# Designing a minibinder against ParM

The starting design is a 67-residue helical minibinder that rests its first and third helices on chromosome segregation protein ParM from Enterobacterales.

Target sequence: MADHRISDIQKKTLKILYWLNERQGKDHLPVPATALFEMVAKNTQHTIAASNYRKSCQTLVKRGMLNQYRHPKTLRLAYKLTPDGKQQAKKICDKDSN

Starting binder: DPEEEWEAAEKLEEFFQRVKKMIDDPEKVRRFIREARRKSKPSGRKVIEALARLIELYRKLRAQAAQ

Predicted starting complex, target first:
């Protein structure tokens, strides 16, 4: 089995999306990548390049944790948790509360 | 519907960027959200409520970072 490490940036992203999903109805909206980046950057002590954050989100999409939405005209990105992503985020939140 | 979801996400980004510019003035933020709710059609309510949650979290994270 390949070692699937979840970086600190990826953990923060999953936790933020989980928090928002739990406070919205069944049909919660994808969250803009820029908003996610801003919130993660404010909670991280070092500077994070936007391109590196985009790669981190792309990795989560590839692993089946996020769905990616791209606007057809502006090409801006947004993300929503998959069912697997919600399960993973819950595990991270439960672990951190100990 | 994917098309509706990325349209809603685009509008959410537009609102978030506008509120971010006034984030340090809570009365302006409250007024912006109140006016957005008043002007919204039923189809747009979901976006405004998502914005309210996003701003709530953004403020929480800013407060944590200031400590």
């Amino acid at each position: 089995m390949a070692d699937h490490r979840i970086s600190d940036i990826q953990k923060k992203t999953l936790k933020i999306l989980y928090w928002l999903n739990e406070r919205q109805g069944k049909d919660h909206l994808p969250v803009p990548a820029t908003a996610l980046f801003e919130m993660v950057a404010k909670n991280t002590q070092h500077t994070i390049a936007a391109s590196n954050y985009r790669k981190s989100c792309q990795t989560l999409v590839k692993r089946g944790m996020l769905n990616q939405y791209r606007h057809p005209k502006t090409l801006r990105l947004a993300y929503k948790l998959t069912p697997d992503g919600k399960q993973q985020a819950k595990k991270i939140c439960d672990k951190d509360s100990n | 519907d994917p098309e509706e979801e990325w349209e809603a996400a685009e509008k959410l980004e537009e609102f978030f960027q506008r509120v971010k510019k006034m984030i340090d003035d809570p009365e302006k933020v409250r007024r912006f959200i109140r006016e957005a709710r008043r002007k919204s059609k039923p189809s747009g309510r979901k976006v405004i409520e998502a914005l309210a949650r996003l701003i709530e979290l953004y403020r929480k994270l800013r407060a944590q970072a200031a400590q």

The binder's first helix runs from the target's Y69 and H71, past P32, to A35 and E38. Its third helix extends from target L29 across a hydrophobic surface formed by I16, W19, L20 and M39. All structures and binding effects here are computed estimates, which only experiments could confirm. Edits always refer to binder positions.

## Mutant 1

What happens with E5L and R53A? The pair is computed to be unfavorable, so the starting design remains the running best. Leucine still lies against target P30 and Y69, but cannot keep the glutamate's hydrogen bond to Y69 or salt bridge to K80. A53 still touches target R23, while binder E10 loses target T74. The lost polar contacts may explain the cost.

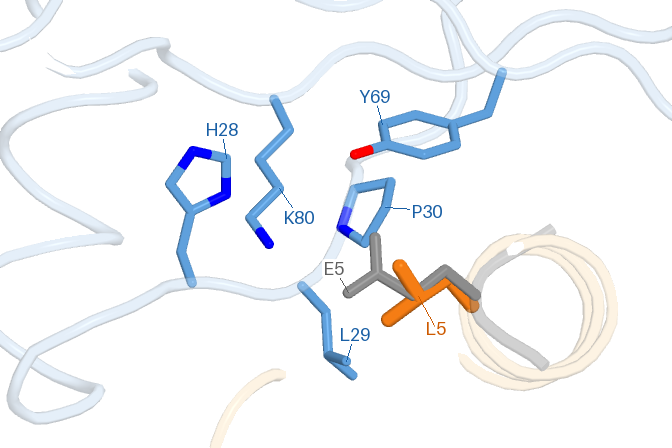
E5L beside target P30, Y69 and K80, with the old side chain gray, the new one orange and target residues blue. Here and below, any dashes link polar atoms that lie close in one sampled model; only those that persist from model to model count as bonds in the text.

## Mutant 2

How do K46L and R62K fare? They are computed to be strongly unfavorable, leaving no reliable binding pose. Binder K46 had touched target L29 and hydrogen-bonded to the backbone of D27, a bond no leucine side chain can make. R62K retains a positive charge that lay near target K42. Without a pose, the cause remains uncertain.

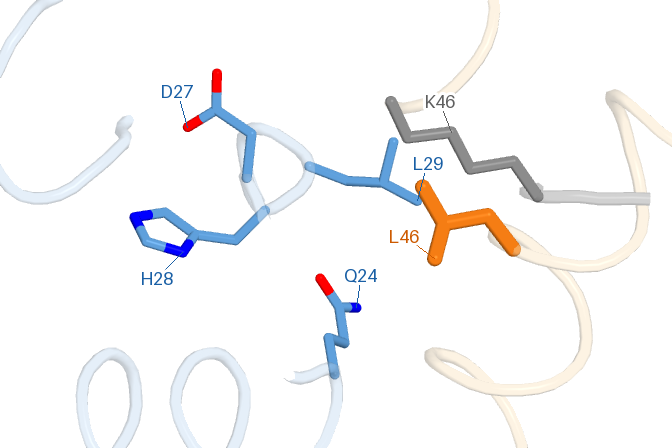
K46L near target D27 and L29.

## Mutant 3

What about E5W with V47M? The computed effect is very unfavorable, and the binder cannot be placed with confidence. Tryptophan removes the charge that paired with target K80, and methionine lengthens a side chain already against target L29. Crowding at either site is plausible but unproven.

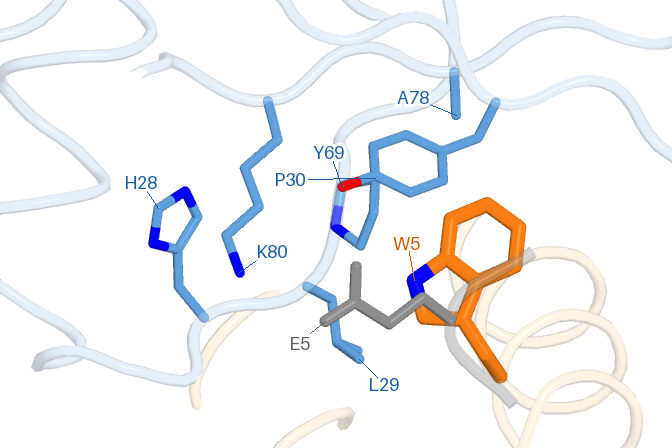
E5W near target P30, Y69 and K80.

## Mutant 4

What do E7A and A8L do? Together they are computed to be unfavorable. Binder position 7 gives up a faint contact with target H71, and leucine meets target L29 just as alanine did. Binder E5 and E10 lose packing against target Y69 and T74, respectively, suggesting a small shift of the first helix.

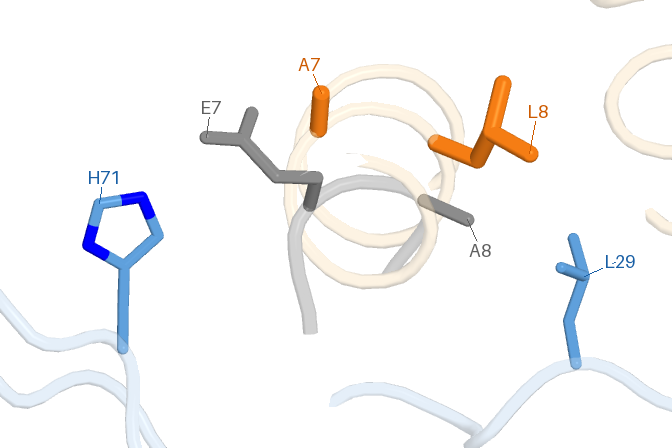
A8L and E7A with target L29 and H71.

## Mutant 5

How does A8N with F16W compare? This mutant is computed to be favorable and becomes the running best. Binder N8 keeps the contact with target L29. Where phenylalanine met only target A35, tryptophan also reaches M39 and hydrogen-bonds to E38, as its larger ring and NH group allow. That likely drives the gain, although the edits are not separated. Binder E13 also gains target R76, while K46 lets go of target D27.

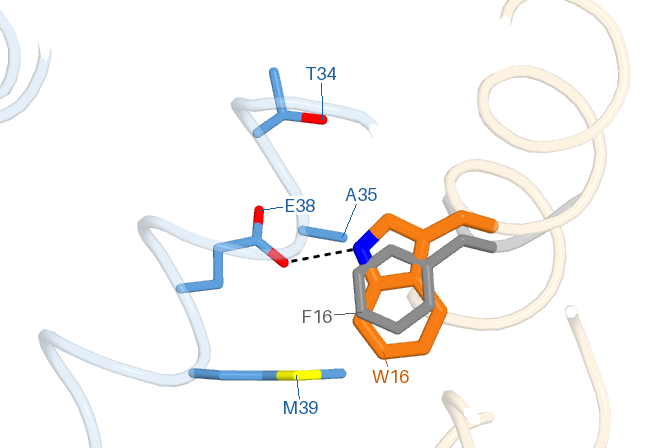
F16W beside target A35, E38 and M39.

## Mutant 6

What does L54M do alone? It is computed to be favorable and joins the running best. Leucine lay against target L20 and M39; methionine keeps both and adds V31. Its longer, flexible side chain seems to fill this hydrophobic patch better, even though binder L57 loses touch with target M39.

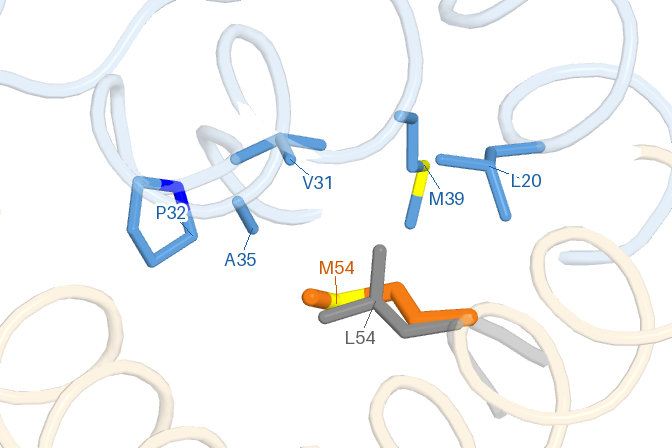
L54M among target L20, V31 and M39.

## Mutant 7

What follows from L61E and R62N? The computed result is strongly unfavorable. Binder L61 had covered target I16, M39 and N43, but glutamate retains only N43. N62 replaces a like-charge encounter with target K42 by a hydrogen bond, which should help. The likelier problem is therefore trading hydrophobic packing for a charge at 61, though the first helix's contacts also change.

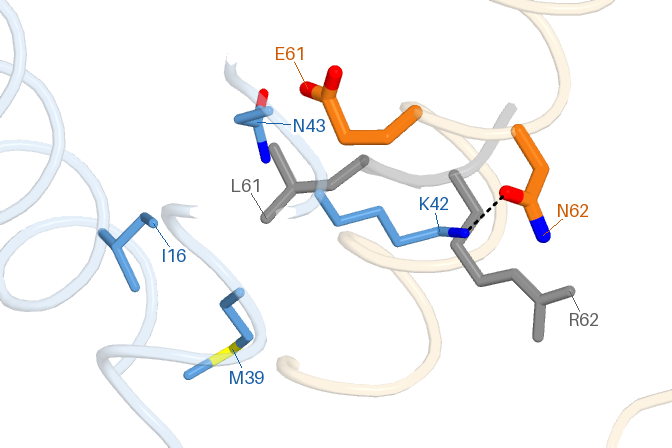
L61E and R62N near target I16, M39, K42 and N43.

## Mutant 8

Where do W6L and E56Y lead? They are computed to be roughly neutral and are not kept. Leucine holds target Y69 and H71 while exchanging P72 for R70, and tyrosine lies against target W19 as glutamate did. Unless the effects cancel, an aromatic ring offers little advantage at either position.

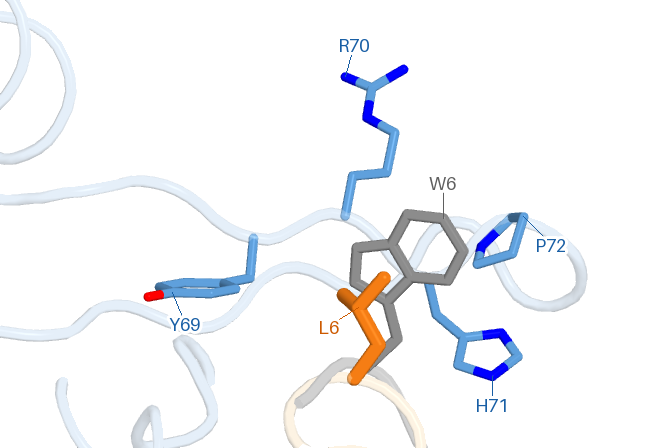
W6L beside target Y69, R70, H71 and P72.

## Mutant 9

How do W6R and R53A perform? The combination is computed to be favorable, and both edits enter the running best. Binder R6 lies along target Y69, R70 and H71, much as leucine did. A53 only grazes target R23 and its neighbors. Removing a positive charge beside R23 may help, but the contacts do not clearly explain the gain. R53A also appears in the unfavorable mutant 1, so it cannot be credited alone.

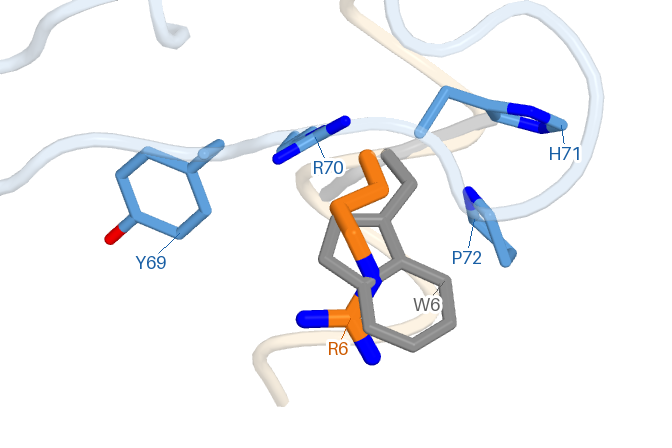
W6R beside target Y69, R70, H71 and P72.

## Mutant 10

What is the effect of E10M with K60R? It is computed to be about neutral, leaving the running best unchanged. Methionine keeps target H71 but gives up the hydrogen bond to T74 and salt bridge to R76. Arginine rests more fully on target W19, though near the positive R23. The polar contacts of binder E10 appear dispensable here, or else are compensated.

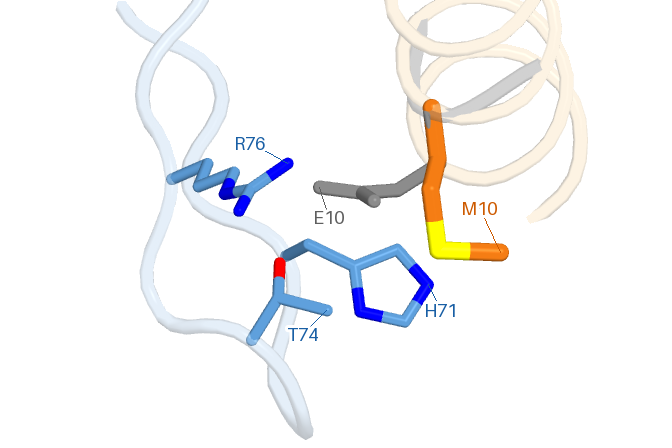
E10M near target H71, T74 and R76.

## Mutant 11

What does A63R change? Its computed effect is neutral, and it is set aside. Neither side chain makes lasting contact with the target, so this third-helix position seems to lie outside the interface.

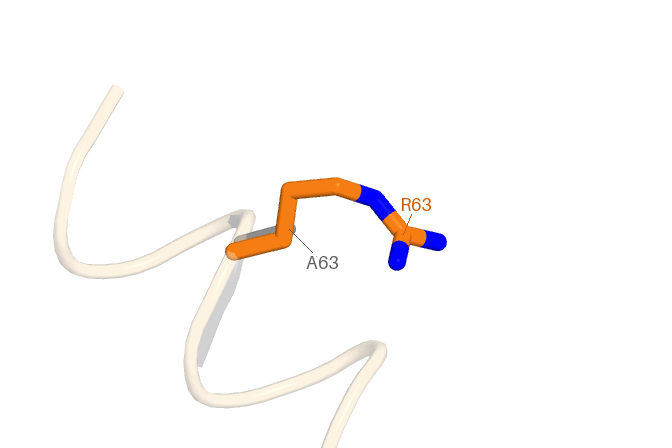
A63R, with no target residue close enough to draw.

## Mutant 12

How do E5M and A53M turn out? They are computed to make little difference and are not retained. Binder M5 keeps target P30 and Y69 and replaces the K80 salt bridge with packing, while M53 reaches target R23. Binder N8 and L57 lose target L29 and L20, respectively, perhaps offsetting any gain. A charge at position 5 is evidently not essential in this combination.

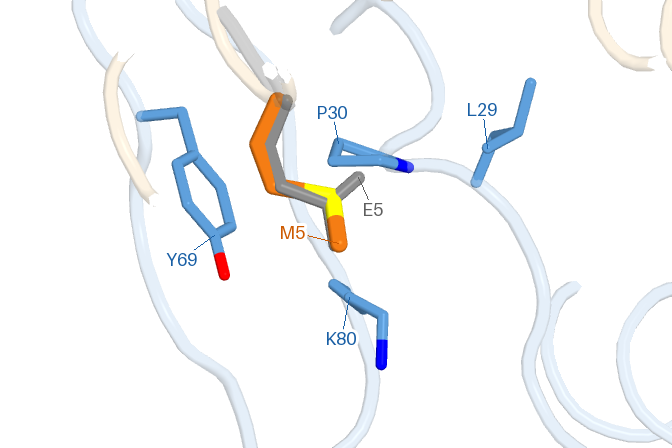
E5M near target P30, Y69 and K80.

## Mutant 13

What does K60R do by itself? It is computed to be essentially neutral, so lysine stays. Closer packing on target W19 may be balanced by repulsion from target R23. This also suggests that mutant 10 was not hiding a large penalty from E10M.

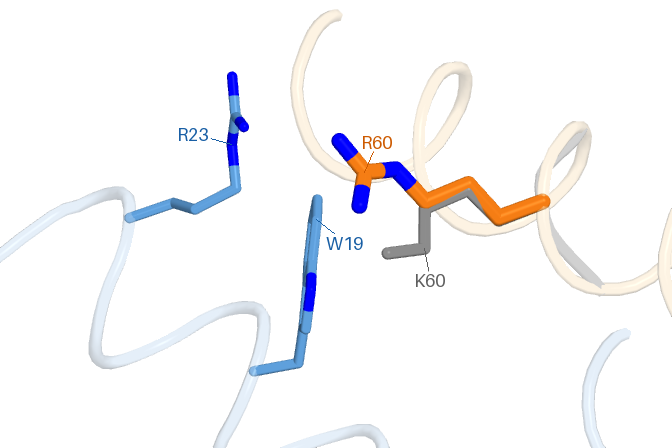
K60R beside target W19 and R23.

## Mutant 14

What comes of W16N? This edit is computed to be strongly unfavorable, with no dependable pose. Asparagine can donate a hydrogen bond, but is probably too short and polar to cover target A35 and M39 while reaching E38. The large ring appears to anchor the binder.

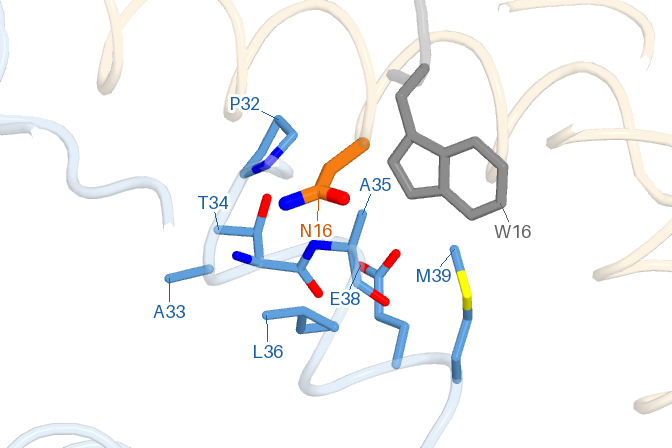
W16N near target A35, E38 and M39, with the mutant laid onto the earlier design's pose.

## Mutant 15

How does K39S fare? The computed effect is negligible, and the edit is dropped. Binder position 39 is on the second helix, where neither lysine nor serine steadily touches the target.

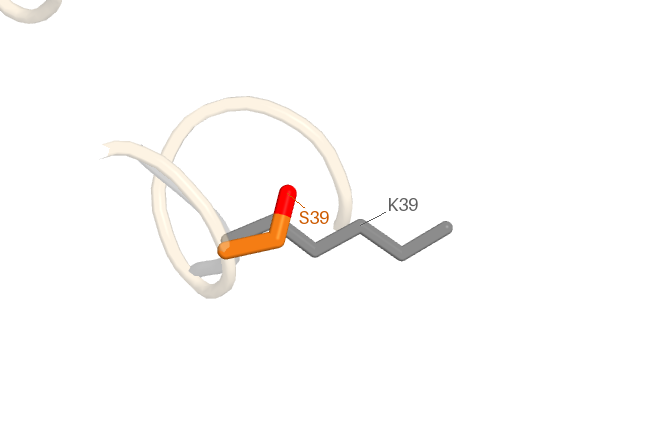
K39S, with no target residue near enough to show.

## Mutant 16

What about R6S and E10Y? The pair is computed to be about neutral and is not adopted. Serine only brushes the target's Y69 to P72 stretch. Tyrosine packs against target H71, T74 and R76 in place of glutamate's polar bonds, and binder E14 picks up a salt bridge to R76. These gains may offset the losses.

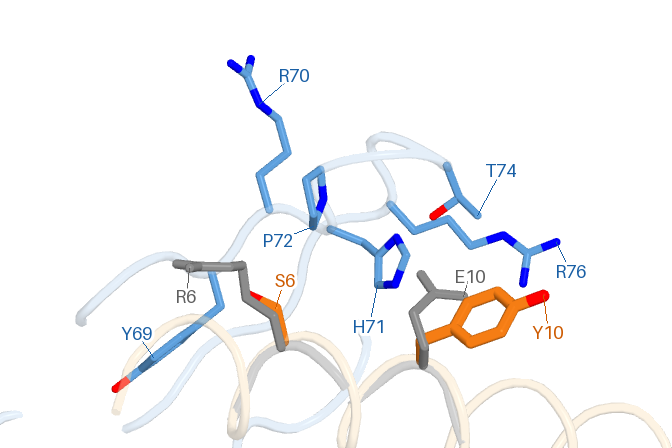
E10Y and R6S near target Y69, H71, T74 and R76.

## Mutant 17

What results from E13Y and W16F? They are computed to be strongly unfavorable, and the binder adopts a different pose. Position 13 leaves target P32, T34 and R76 for W19, R23 and Q24. Position 16 leaves target A35, E38 and M39 for Q24, L29 and V31. Phenylalanine supports the original pose in the starting design, which casts suspicion on E13Y, but losing the hydrogen bonds to both T34 and E38 may matter.

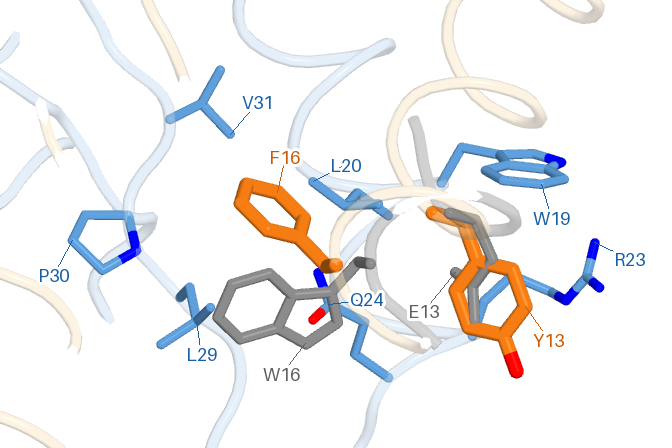
E13Y and W16F near target W19, R23, Q24, L29 and V31, with the old binder laid onto the new pose.

## What this target wants

The overall best is mutant 9, carrying W6R, A8N, F16W, R53A and L54M. It is computed to be far more favorable than the start, with a confidently modelled interface.

Final binder: DPEEERENAEKLEEFWQRVKKMIDDPEKVRRFIREARRKSKPSGRKVIEALAAMIELYRKLRAQAAQ

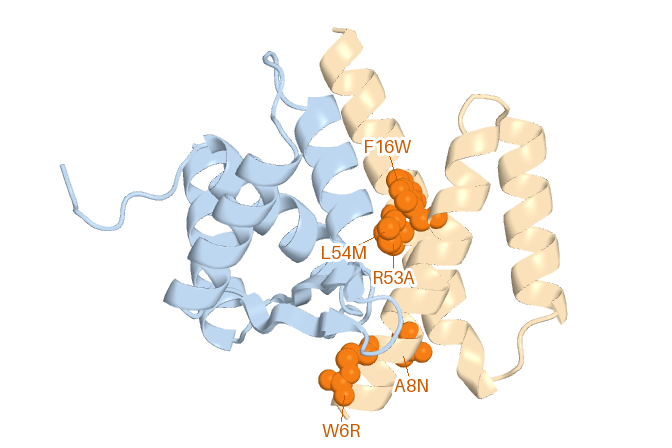
The final complex, with the target pale blue, the binder pale orange and side chains that differ from the start as orange spheres.

The predictions favor a hydrophobic core around target M39. Binder position 16 suits tryptophan, which covers A35 and M39 and hydrogen-bonds to E38, while position 54 suits methionine, which also reaches L20 and V31. Binder L57, Y58 and L61 complete this surface, though only L61 is varied, and only in a pair. Beside the core, the models support keeping binder E13 for its hydrogen bond to target T34.

Binder positions 5, 6, 10, 53, 56 and 60 tolerate some alternatives, and 39 and 63 appear to matter little. The predictions argue against a small polar residue at 16 and, less certainly because the edits come in pairs, against a charge at 61, a bulky ring at 5 or 13, and hydrophobic replacements at 8, 46 or 47 beside target L29.